Scientist: The target is carboxymuconolactone decarboxylase: MELSMDKGNKFVEETQSPESAAAWKKQLDEFAPGSSDWVVGAVFGGTYQREGLELRDRQMLNMAALAAMGGVEPQLTGHIKTAVDVAGMSKEEVAECFVHLMPYIGVPKTLAAMRCMKAALEG

The starting minibinder is: SEVLEAFSELAEEAKAGNDDAAIEKAQQILDLLLSDPKSILELAINLNEEDFDILEEIMGKLAEKKAKERGESGESSDV

Colleague: All structures and binding effects here are computed, so they are presumably reasonable guesses, but not measurements.

Scientist: What consequence does the binder substitution p.Glu56Ala have for binding?

Colleague: Predicted binding becomes weaker. Glu56, in helix 4, lies against target Leu111 and forms a salt bridge with target Arg115. Alanine has neither the reach nor the charge, which may explain why no reliable complex emerges.

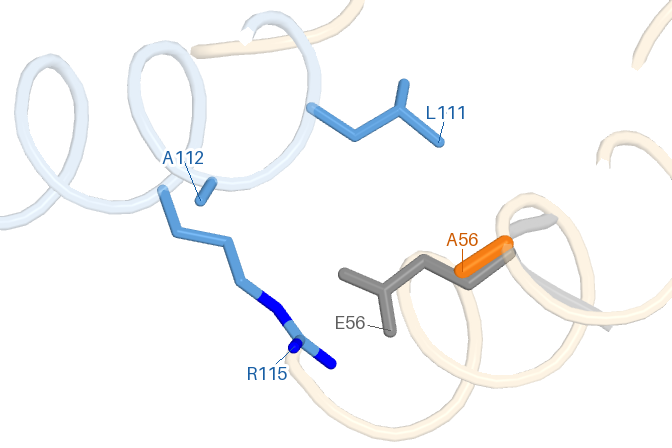
Binder p.Glu56Ala, with the old side chain gray, the new one orange, and target Leu111, Ala112 and Arg115 blue. In every panel, a dashed line is a polar contact in that particular model; the text goes by what most predictions agree on, which may be fewer bonds.

Scientist: Is p.Leu47Phe an upgrade over the starting design?

Colleague: No, it's a predicted sideways move. This loop position goes from grazing target Lys118 to making a backbone hydrogen bond with it. Packing is both gained and lost elsewhere, perhaps cancelling out, and leucine stays.

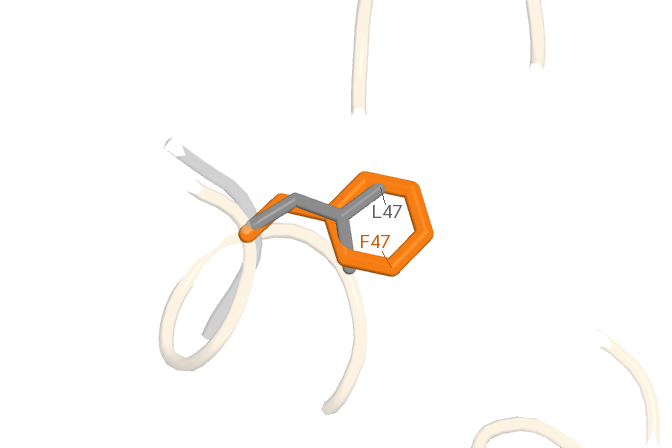
Binder p.Leu47Phe, with no target residue near enough to show.

Scientist: Would I regret ordering p.Phe52Trp?

Colleague: Not really; modelled binding is about unchanged. Phe52, in helix 4, rests on target Met114 and Arg115, and the larger ring also reaches Leu111. Binder Leu33 gains contacts, but binder Ala44, Ile45 and Leu55 lose some, suggesting an even trade. Phenylalanine stays.

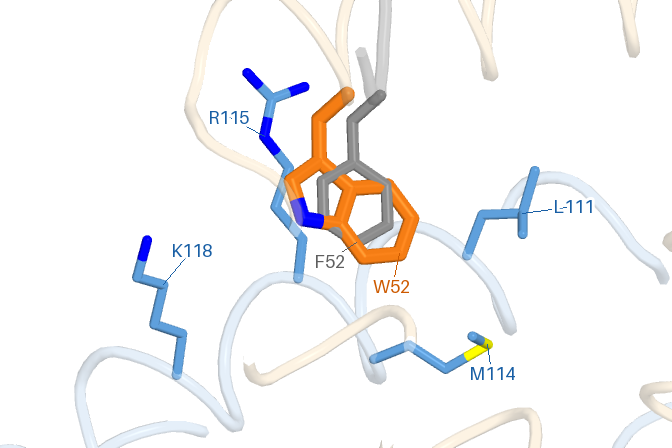
Binder p.Phe52Trp beside target Leu111, Met114, Arg115 and Lys118.

Scientist: What does p.Leu41Phe do to binding?

Colleague: It is expected to weaken it. Leu41, in helix 3, sits against target Lys91 and Glu92, whereas the variant cannot be placed with confidence. A rigid aromatic ring may fit poorly there.

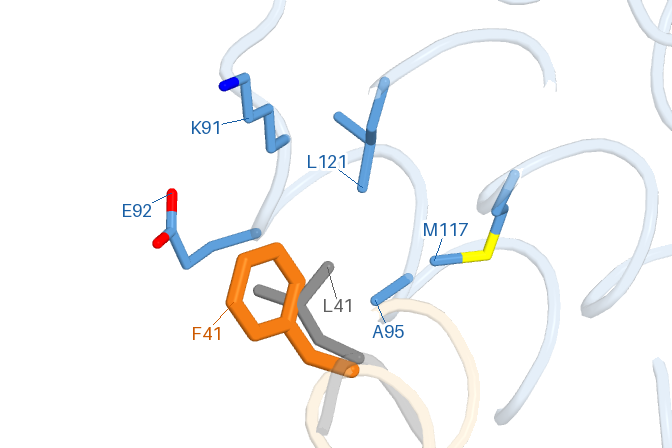
Binder p.Leu41Phe near target Lys91, Glu92 and Ala95.

Scientist: Is p.Pro37Lys with p.Ala44Tyr an upgrade?

Colleague: No, it's a large predicted downgrade, with no dependable bound arrangement. In helix 3, Pro37 meets target Glu96, and Ala44 nestles against target Met114 and Met117. Tyrosine might crowd those methionines, but this step doesn't separate the two effects.

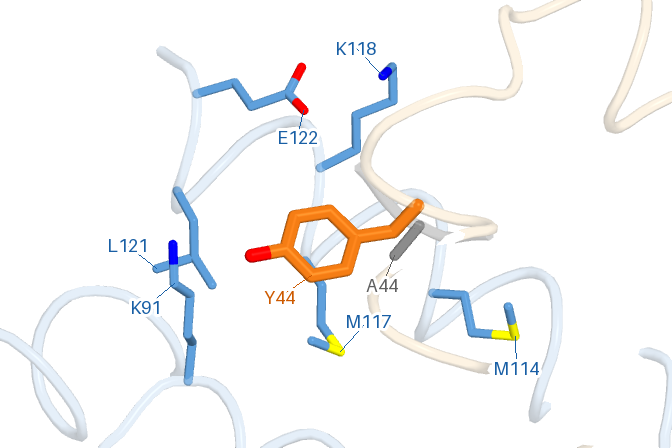
Binder p.Ala44Tyr near target Met114, Met117 and Lys118.

Scientist: Is p.Leu43Ser something I'd regret ordering?

Colleague: Probably; computed binding gets worse. Leu43, in helix 3, covers target Met114. Small, polar serine presumably cannot replace that hydrophobic cover, and the binder's placement becomes uncertain.

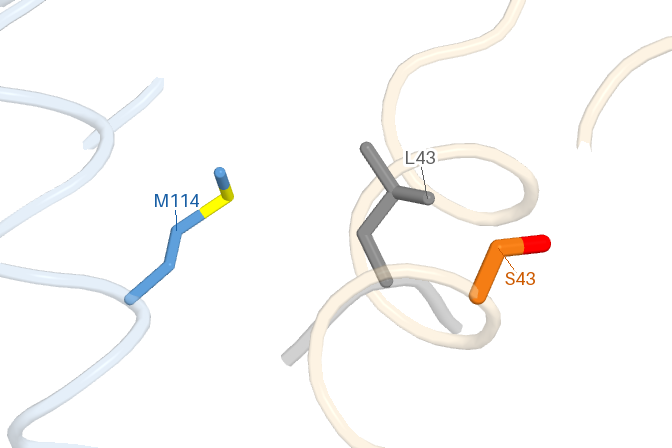
Binder p.Leu43Ser beside target Met114.

Scientist: What consequence does p.Pro37Ala have?

Colleague: Predicted binding becomes stronger, making this the current lead. Alanine keeps proline's contact with target Glu96 and adds Ala95, while binder Leu33 now meets target Met102. Removing proline's ring may let helix 3 settle more comfortably against the target.

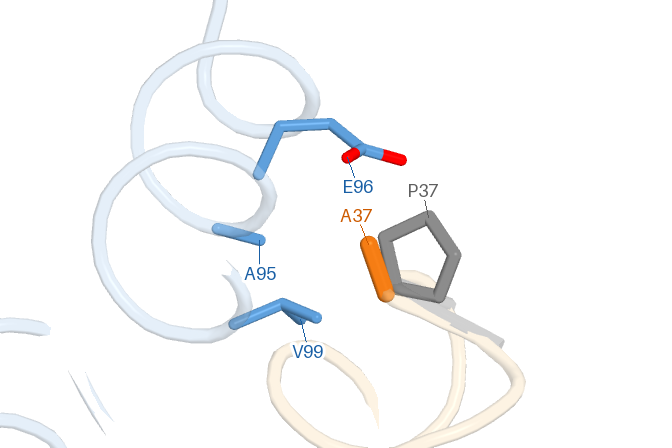
Binder p.Pro37Ala beside target Ala95, Glu96 and Val99.

Scientist: Is p.Glu56Asp an upgrade over the current lead?

Colleague: No, it's a sideways move in the predictions, so glutamate stays. The shorter aspartate keeps the salt bridge to target Arg115 but loses target Leu111. Given alanine's result, charge seems to matter more here than packing.

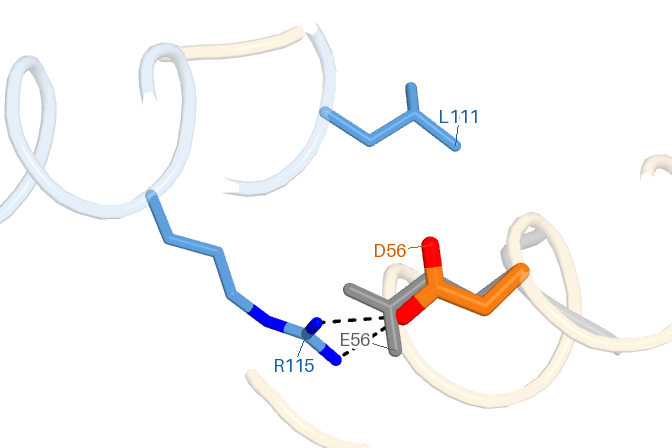
Binder p.Glu56Asp beside target Leu111 and Arg115.

Scientist: Would I regret ordering p.Leu33Met?

Colleague: No, it improves predicted binding and joins Ala37 in the current lead. Leucine at this helix 2 position touches target Met102, while methionine also reaches Met114. Its longer, flexible side chain plausibly suits the span between those hydrophobic residues.

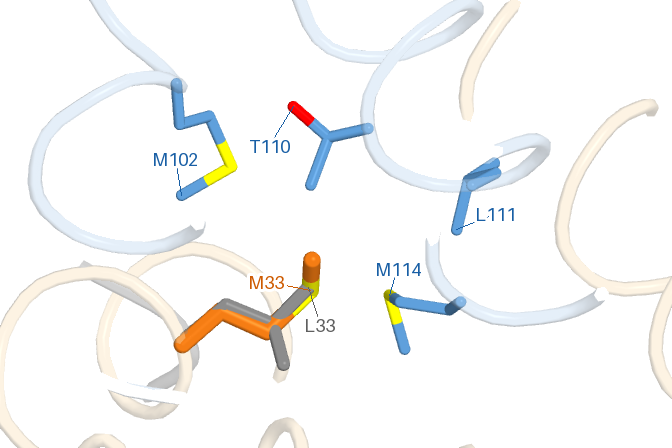
Binder p.Leu33Met near target Met102, Thr110, Leu111 and Met114.

Scientist: What happens with p.Ala37Pro and p.Ile45Leu together?

Colleague: Modelled binding becomes weaker. Proline retains target Ala95 and Glu96, while Leu45, in helix 3, keeps the backbone hydrogen bond to target Lys118 and gains target Leu121. These contacts don't explain the decline. Proline is a suspect because removing it helped earlier, but leucine isn't tested alone.

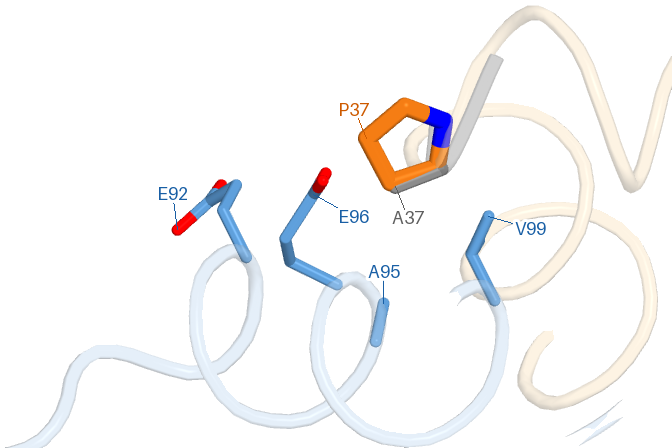
Binder p.Ala37Pro near target Glu92, Ala95, Glu96 and Val99.

Scientist: With Met33 in the binder, is p.Glu56Asp an upgrade?

Colleague: No, it's again a predicted sideways move, and isn't kept. Contact with target Leu111 goes and the salt bridge to target Arg115 survives, supporting the same reading about charge.

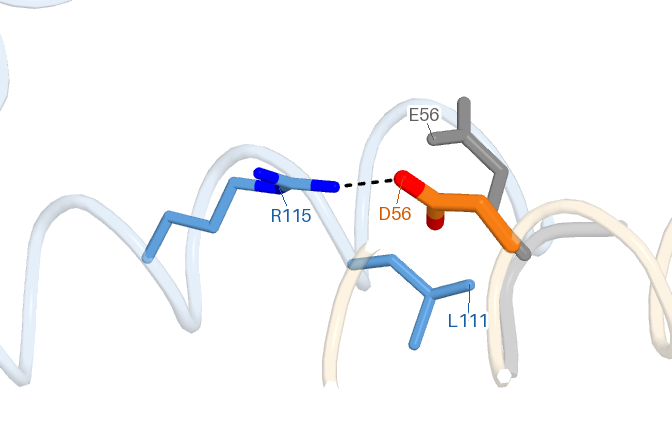
Binder p.Glu56Asp with target Leu111 and Arg115.

Scientist: Is p.Glu5Arg something I'd regret ordering?

Colleague: Not really; expected binding is about the same. Neither residue at this helix 1 position steadily touches the target, so the charge reversal probably goes unfelt at the interface. Glutamate stays.

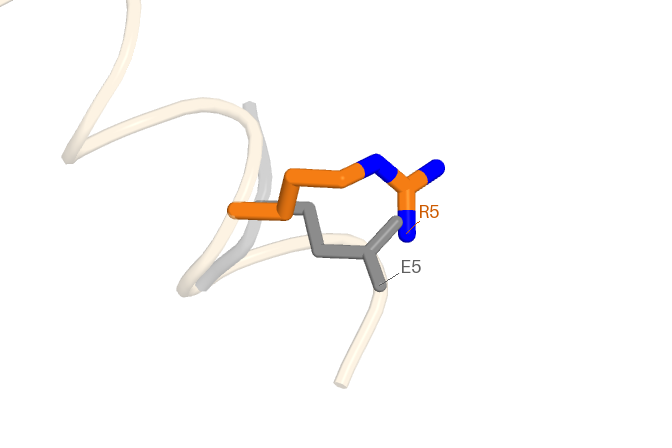
Binder p.Glu5Arg, with no target residue close enough to draw.

Scientist: What consequence does p.Leu43Val have?

Colleague: Predicted binding weakens. Valine still meets target Met114, but binder Leu30 loses target Met102. Since serine also fares worse, leucine's length and preference for helices may matter, beyond simply being hydrophobic.

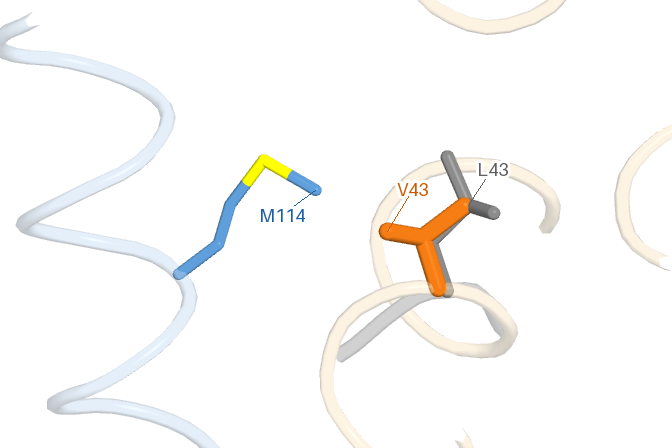
Binder p.Leu43Val beside target Met114.

Scientist: Is p.Met33Ile with p.Ala37Pro an upgrade?

Colleague: No, it's a large computed downgrade. Isoleucine loses target Met114 and only brushes Val99 and Met102, while proline keeps target Glu96 but loses Ala95. Both earlier gains appear undone, though each substitution's share is unclear.

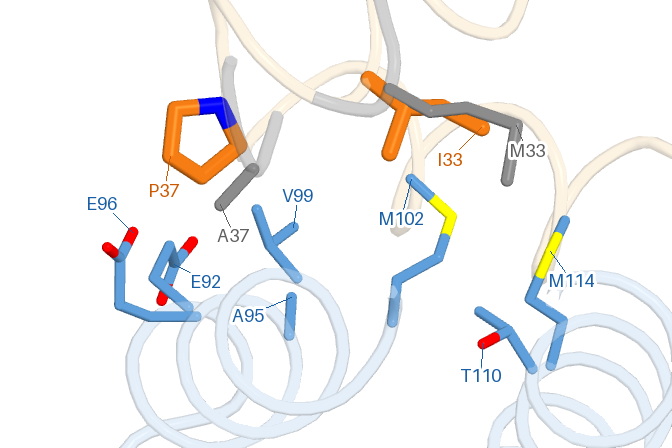
Binder p.Met33Ile and p.Ala37Pro near target Ala95, Glu96, Val99, Met102 and Met114.

Scientist: Would I regret ordering p.Leu34Val with p.Phe52Leu?

Colleague: Probably; predicted binding gets worse. Leu34, in helix 2, leans on target Met102, which valine only skims. Leu52 keeps target Arg115, adding a backbone hydrogen bond, but loses target Met114. Binder Leu30 and Met33 also lose target Met102 and Met114, respectively. Despite new contacts elsewhere, the smaller pair may leave those methionines poorly covered.

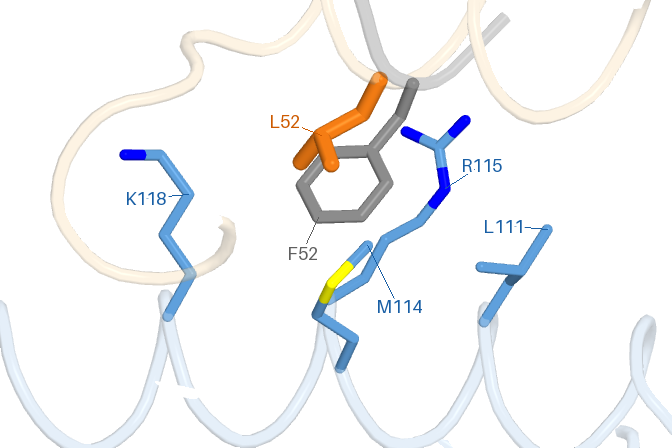
Binder p.Phe52Leu near target Leu111, Met114, Arg115 and Lys118.

Scientist: What do p.Leu47Phe and p.Asp78Arg together do to binding?

Colleague: Essentially nothing, by prediction, and neither is kept. Binder Leu47 already has the backbone hydrogen bond to target Lys118 in the current lead, and phenylalanine merely preserves it. Binder position 78, also in a loop, makes no lasting target contact either way.

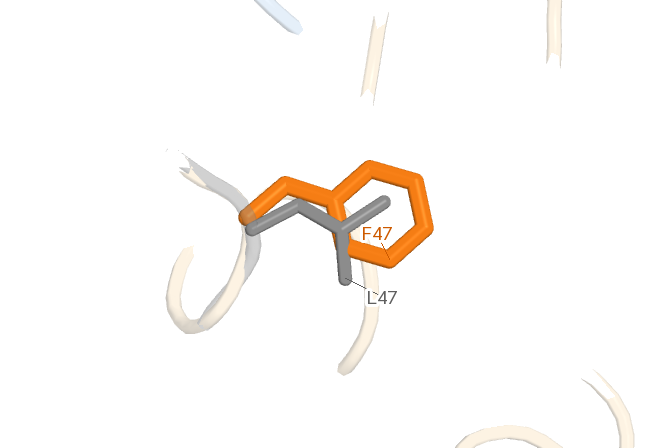
Binder p.Leu47Phe, with no target residue within drawing distance.

Scientist: Is p.Gln28Glu with p.Ile40Leu an upgrade?

Colleague: Yes, it's a predicted upgrade, and both enter the current lead. Ile40, in helix 3, touches target Val99 and Met114; leucine keeps those and adds target Ala95, Phe98 and Met117. Binder position 28, in helix 2, has no steady contact before or after. Leucine's different branching may fit this hydrophobic patch better, but the step isolates neither substitution.

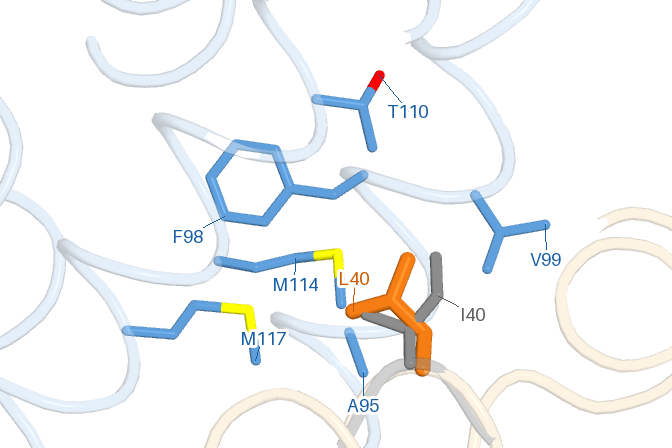
Binder p.Ile40Leu among target Ala95, Phe98, Val99, Met114 and Met117.

Scientist: Is p.Leu41Ile something I'd regret ordering?

Colleague: Probably; modelled binding gets worse. Isoleucine keeps target Lys91 and Glu92 and adds Ala95 and Met117, but binder Leu40 and Ala44 both lose target Met117. Together with phenylalanine's result, this suggests that leucine's shape best suits the packing of helix 3.

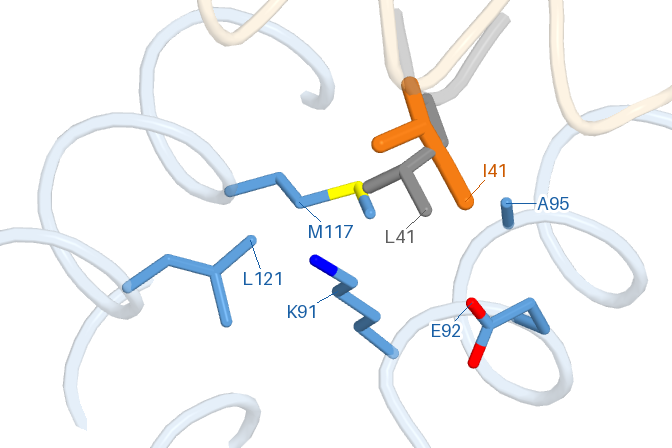
Binder p.Leu41Ile near target Lys91, Glu92, Ala95 and Met117.

Scientist: Which design is best overall?

Colleague: The one carrying p.Gln28Glu, p.Leu33Met, p.Pro37Ala and p.Ile40Leu. It is predicted to bind far better than the start, with a confidently modelled interface.

Its sequence is: SEVLEAFSELAEEAKAGNDDAAIEKAQEILDLMLSDAKSLLELAINLNEEDFDILEEIMGKLAEKKAKERGESGESSDV

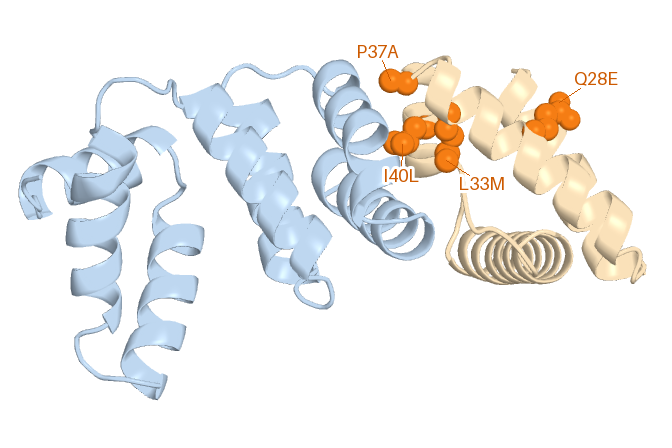
The final complex, with the target pale blue, the binder pale orange and the changed side chains as orange spheres.

Scientist: So what does this target want from a binder?

Colleague: The predictions favor closely fitted hydrophobic cover over target Met102, Met114, Met117 and their neighbors. On the binder, that means flexible methionine at 33, leucines at 34, 40, 41 and 43, and an aromatic ring at 52, with small alanines at 37 and 44. The evidence for 34, 40 and 44, and for needing a ring at 52, comes from paired substitutions and is less certain.

They also favor negative charge beside target Arg115, supplied by binder Glu49, Asp53 and either acidic residue at 56. They argue against removing the charge at 56, restoring proline at 37, shortening the binder's Leu43, or replacing its Leu41 with phenylalanine or isoleucine. An added contact seems to be worth little if it costs neighboring residues their hold on the target's methionines.